# Designing a minibinder against the ATP synthase epsilon chain

The target was the ATP synthase epsilon chain from Rhodospirillales.

Target sequence: MLWPRASVWPKRRPERHGRAERSDHGMAAETILLEIVTPVRLMRSESVHLAVLPGESGNLGVLPRHAPLLSSLRPGTIDIHDERMKVVDQIFVEQGFVDVIPERCTVLAEVAIPMKDISRDYAEERLKRATDALMVAETFGARQGAERELRAAEAMTAAVDEYQKRQQG

Starting binder: MSKKKAQKAMKKYMRLLIKLIKNNASDEEKIKLYNEFEKDFNEFPEDEDVFETLEEFKRGLRGFFEFLLQ

Every structure and binding effect described here was computed rather than measured.

## The charged edge and the central hydrophobic patch

The first design changed E to A at position 56 and R to K at position 59, in the binder's third helix. Both original residues sat near like charges, binder E56 by the target's own E56 and binder R59 by target R148. It ranked lower than the starting binder, which remained the template, the best design so far. The variant could not be placed reliably on the target, so no contacts explained the loss.

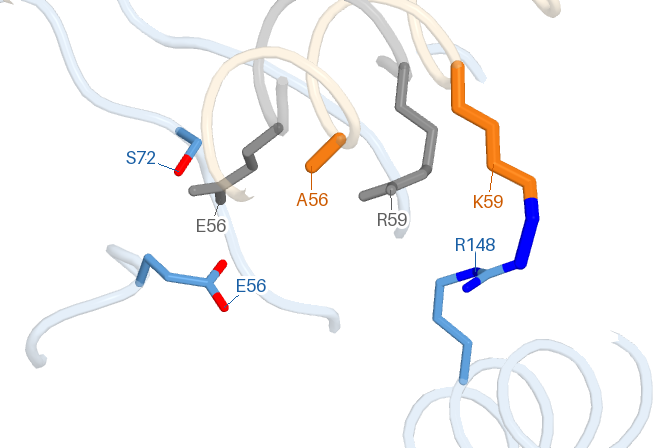
E to A at position 56 and R to K at position 59 are shown with old side chains in gray, new ones in orange, and target E56, S72 and R148 in blue. These views use one predicted model apiece and draw its polar contacts as dashes; only those that persist from model to model count as bonds in the text.

In the first helix, M to K at position 14 replaced a side chain that lay against target F97, V98, D99 and L108. This was predicted to impair binding. No dependable binding arrangement emerged, plausibly because this largely hydrophobic strand surface would bury the lysine's charge.

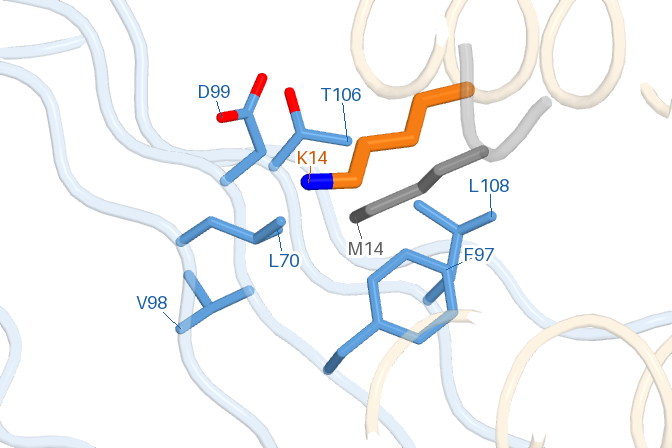
M to K at position 14 is shown with target L70, F97, D99 and L108.

D to N at position 27 neutralized a second-helix residue with no lasting target contact. The ranking was essentially unchanged, and the template was kept. Asparagine also stayed clear of the interface.

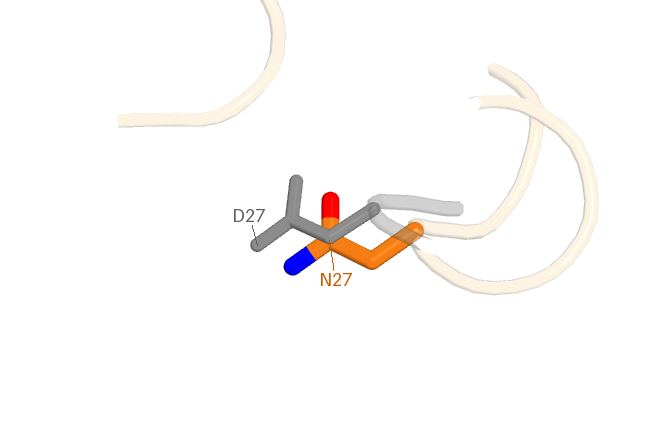
D to N at position 27 is shown with no target residue nearby.

The next design changed M to F at position 14, again replacing the methionine over target F97, V98, D99 and L108. It ranked higher and became the template. Binder F14 touched target L70, F97, D99, T106 and L108, while binder F64 gained contact with target F97. A rigid, nonpolar ring probably covered this patch better than a flexible chain.

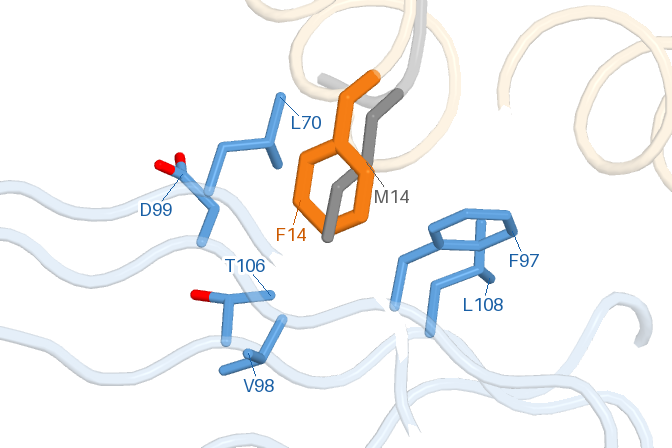
M to F at position 14 is shown among target L70, F97, T106 and L108.

## Around the central patch

I to V at position 18 was paired with F to E at position 67. Binder I18 had rested on target V37, T106 and L108, and binder F67 on target P39 and V40. The pair was predicted to improve binding, and both were carried forward. The valine kept target T106 and L108, the glutamate kept target P39, and binder K22 reached target L42. Since the glutamate also approached the like charge of target E110, the contacts did not readily explain the gain, and neither substitution could be credited alone.

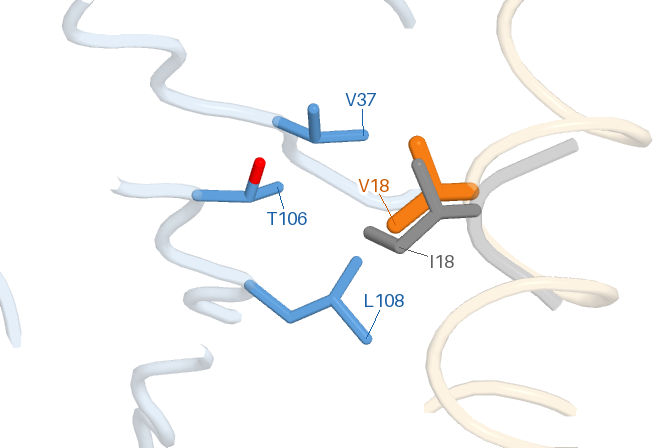
I to V at position 18 is shown with target V37, T106 and L108.

Q to N at position 7 shortened a side chain that had no consistent partner on the target. The design ranked level with the template and was set aside. The asparagine only grazed target L70.

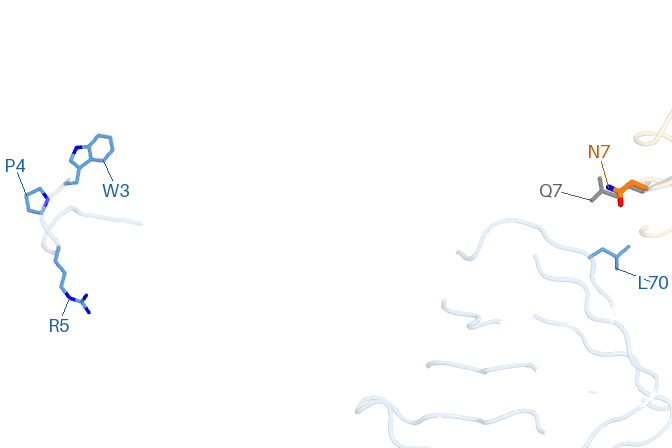
Q to N at position 7 is shown near target W3, P4, R5 and L70.

E to L at position 56 removed the binder's negative charge beside target E56. Predicted binding was about the same, so the glutamate stayed. Leucine brushed target F97, binder F64 gained a backbone hydrogen bond to target E110, and binder L68 met target P39. The like-charge pairing apparently cost little, perhaps because water screened it.

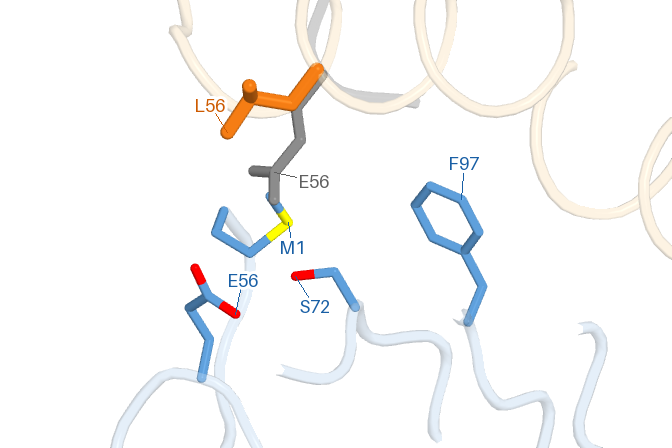
E to L at position 56 is shown with target E56, S72 and F97.

L to M at position 61 altered a third-helix residue in marginal contact with target L108. This design ranked higher and became the template. Methionine made no persistent target contact, but binder F64 gained the backbone hydrogen bond to target E110. The benefit may have come through packing within the binder, since that bond had also appeared in the preceding design without improving the ranking.

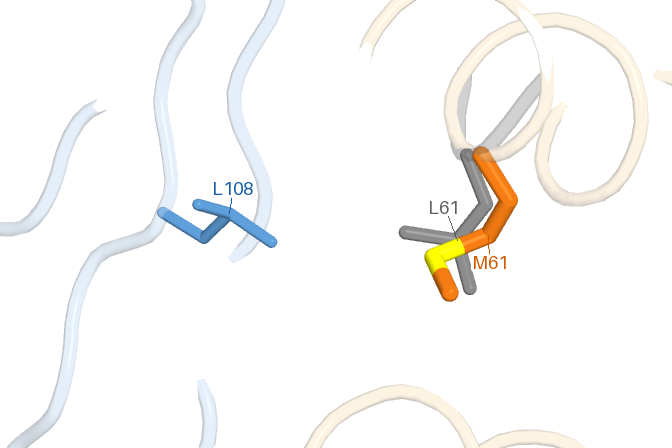
L to M at position 61 is shown beside target L108.

## The first helix along the target's strands

I to L at position 21 changed the branching of a side chain nestled against target V37, P39 and R41. The design ranked far lower. Of those partners leucine retained only V37, and binder F64 lost target F97. Because the two isomers are similarly hydrophobic, shape was the likely cause: isoleucine branches nearer the backbone and seemed to fit where the target's strand turned into a loop.

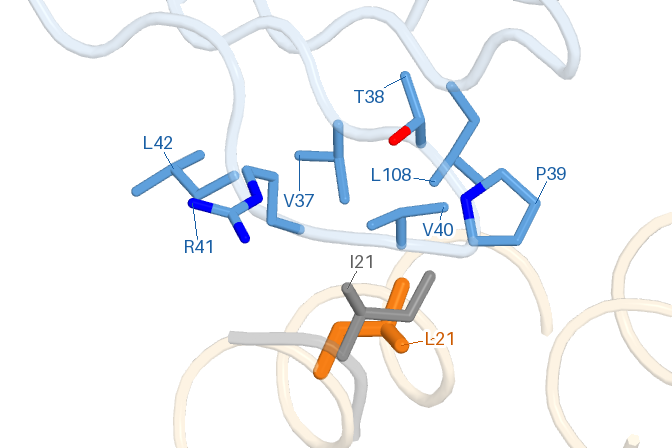
I to L at position 21 is shown with target V37, P39 and R41.

F to W at position 14 came with V to I at position 18. The phenylalanine had spanned the central patch from target L70 to L108, and the valine had touched target T106 and L108. Together they were predicted to impair binding severely. Isoleucine regained target V37, but tryptophan lost target L70 and T106 while adding V98, and binder F64 lost its backbone hydrogen bond. The larger ring may have fitted poorly, especially beside an enlarged neighbor one helical turn away.

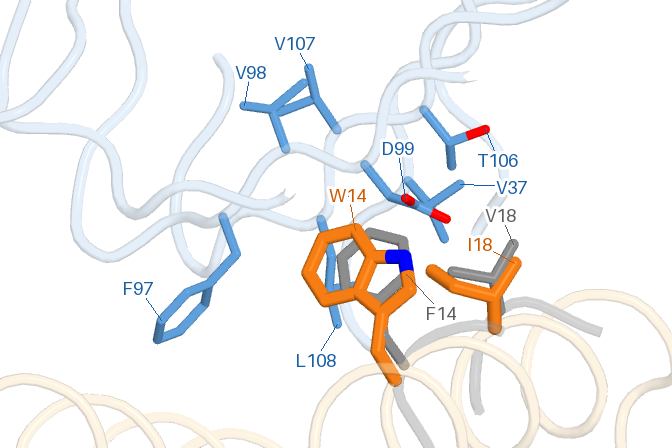
F to W at position 14 and V to I at position 18 are shown with target V37, F97, T106 and L108.

Another design combined K to E at position 22 with L to F at position 68. The lysine had formed a salt bridge with target E35, and the leucine had leaned on target P39. It ranked far below the template. Binder E22 now faced a like charge, and binder F68 scarcely reached the proline. Turning attraction into repulsion was a likely cost, though the poorer packing could also have contributed.

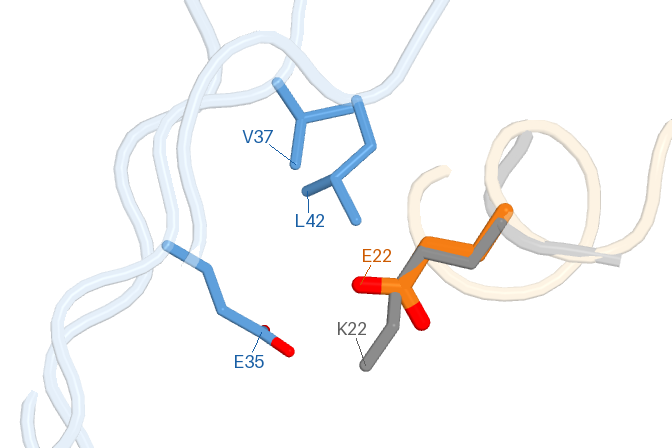
K to E at position 22 is shown with target E35, V37 and L42.

## The surface around target F97 and L70

G to V at position 60 added a side chain where the binder had only skimmed target F97 and E110. The ranking hardly moved, and glycine was retained. Valine met target Q95, and binder M10, E56 and F64 picked up target L70, F97 and T38, respectively. However, binder I21 lost target P39 and binder F64 lost target F97, so gains and losses may have cancelled.

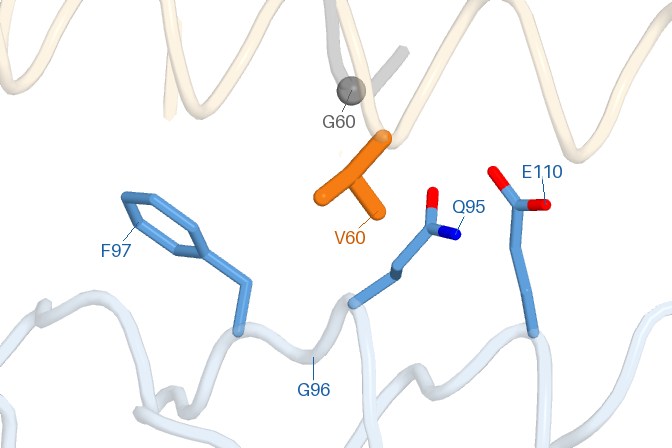
G to V at position 60 is shown with target Q95, G96, F97 and E110.

Q to N at position 7 was then made on the current template, where the glutamine still lacked a stable target contact. Predicted binding was much the same, and the template stood. Asparagine found no regular partner either.

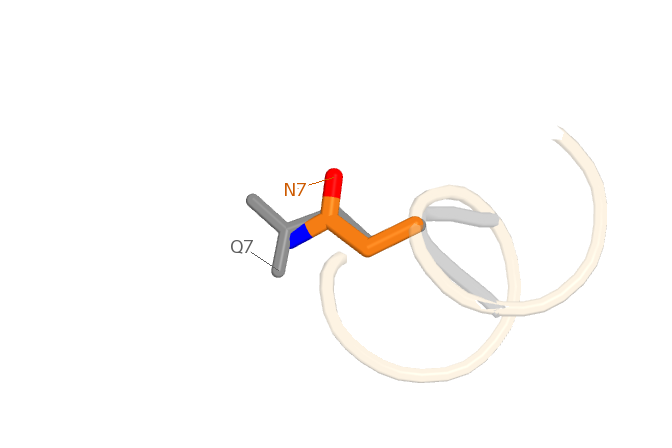
Q to N at position 7 is shown with no target residue close enough to draw.

F to L at position 14 was combined with E to Y at position 56, replacing the ring on the central patch and the acid near target E56. The result ranked lower. Leucine reached only target F97 and L108, tyrosine settled against target S72 and F97, and binder F64 lost its backbone hydrogen bond. The added packing at the edge probably failed to offset thinner coverage of the center.

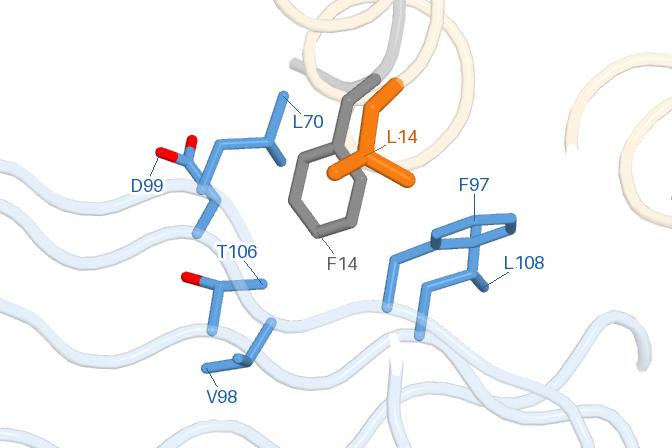
F to L at position 14 is shown with target L70, F97, T106 and L108.

The same central ring and peripheral acid were next changed by F to Y at position 14 and E to D at position 56. A large impairment of binding was predicted. Tyrosine kept most of the ring's contacts and formed hydrogen bonds to the backbone of target F97, T106 and L108. Aspartate lightly touched target F97, and binder F64 again lost its bond to target E110. Burying a hydroxyl may have cost more than the new bonds repaid, although its effect was not separated from the aspartate's.

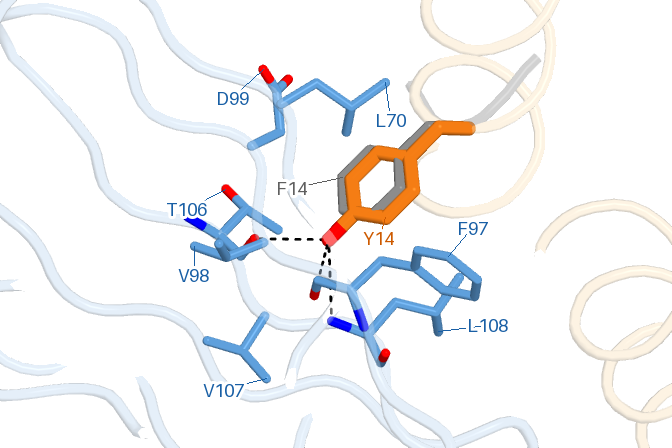
F to Y at position 14 is shown with target F97, D99, T106 and L108.

## The target's P39 loop and the binder's supporting positions

I to M at position 21 was paired with E to K at position 43. The isoleucine had contacted target V37, P39 and R41, whereas the glutamate lay in a binder loop with no steady partner. This design ranked lower. Methionine lost target R41, lysine stayed off the target, and binder F64 traded target F97 and E110 for V37 and T38. As with leucine, a different shape at position 21 may have shifted how the binder sat.

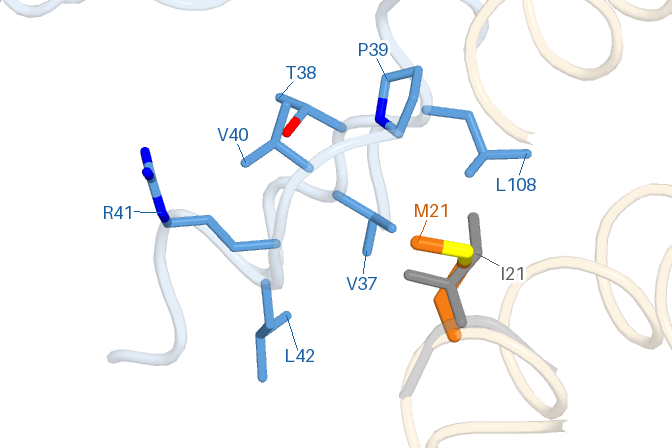
I to M at position 21 is shown with target V37, P39 and R41.

E to I at position 43 and T to I at position 53 altered a loop residue and a third-helix residue, neither in sustained contact with the target. The design ranked higher, and both substitutions entered the template. Neither isoleucine engaged the target, but binder I21 gained target T38, while binder F64 lost its backbone hydrogen bond. These contacts left the gain largely unexplained, and an effect on the binder's own fold was one possibility.

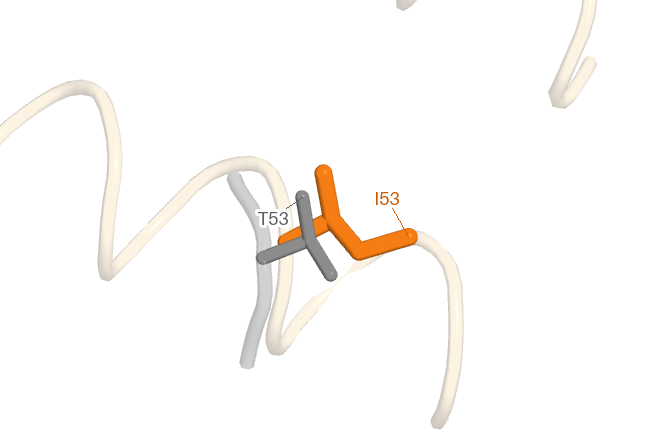
T to I at position 53 is shown with no target residue in range.

G to V at position 60 was tried alongside F to M at position 65. The glycine had made glancing contact with target F97 and E110, and the phenylalanine had no regular target partner. The combination was predicted to impair binding. Valine pressed against target F97, methionine remained off the interface, and binder I21 lost target T38 and P39. Valine alone had been neutral on an earlier template, which suggested a cost from the methionine, the pairing or the changed background.

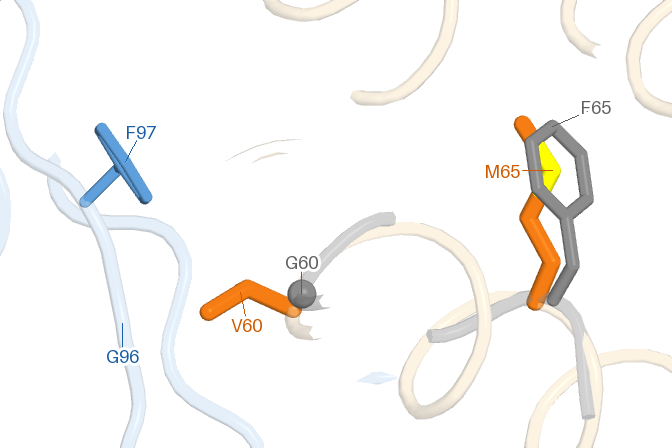
G to V at position 60 and F to M at position 65 are shown with target G96 and F97.

I to L at position 21 was combined with N to A at position 42. The isoleucine had touched target V37, T38, P39 and R41, and the loop asparagine had no lasting target contact. The design ranked far lower. Leucine held only target V37 and P39, alanine gained no partner, and binder F64 lost target F97. This resembled the result for leucine alone, making it the likelier cause.

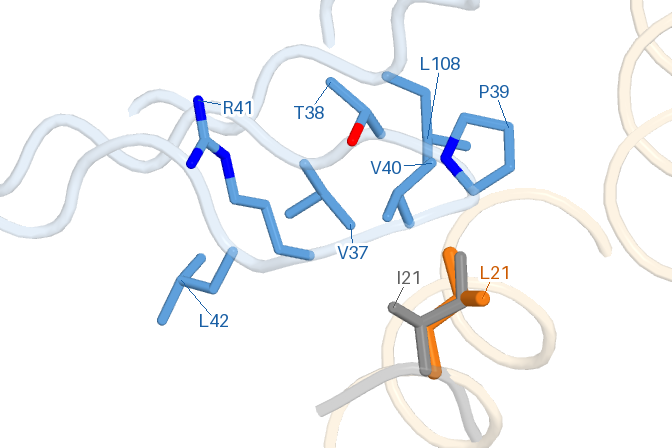
I to L at position 21 is shown with target V37, T38, P39 and R41.

## The interface as a whole

The best design overall carried M to F at position 14, I to V at position 18, E to I at position 43, T to I at position 53, L to M at position 61 and F to E at position 67. It ranked far higher than the starting binder, and its interface was predicted with confidence.

Final binder: MSKKKAQKAMKKYFRLLVKLIKNNASDEEKIKLYNEFEKDFNIFPEDEDVFEILEEFKRGMRGFFEELLQ

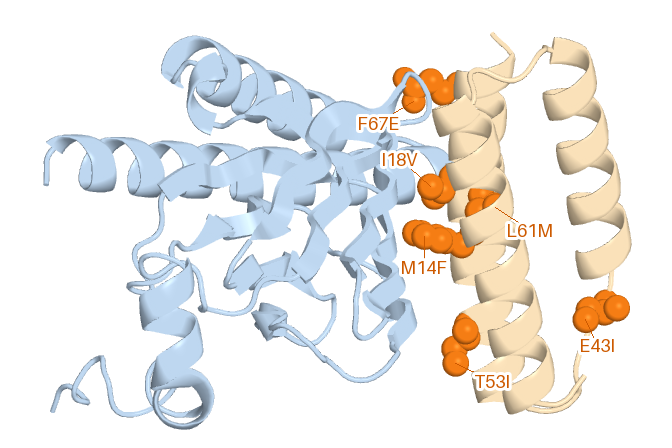
The final complex is shown with the target in pale blue, the binder in pale orange and the substituted side chains as orange spheres.

The predictions favored a binder whose first and third helices laid well-fitted nonpolar side chains over target F97, L108 and the P39 loop. Phenylalanine was preferred at binder position 14 and isoleucine at position 21, with binder L17 and V18 covering target L108 between them. From the third helix, binder F57 and F64 contacted target F97, and binder F64, E67 and L68 met target P39. Positive side chains at binder positions 15 and 22 supplied salt bridges to target D99 and E35. Positions 15, 17, 57 and 64 were never varied, so their roles rested on modelled contacts alone.

Away from direct contact, the predictions also favored methionine at position 61 and the pair of isoleucines at positions 43 and 53. They argued against lysine at position 14 and leucine at position 21. Less directly, through paired substitutions, they disfavored tryptophan, tyrosine or leucine at position 14, methionine at position 21 and an acid at position 22. Relieving the like charge at position 56 brought no predicted gain, and extra hydrogen bonds did not guarantee one. The most consistent preference was for the shapes of binder F14 and I21 against the target's hydrophobic surface.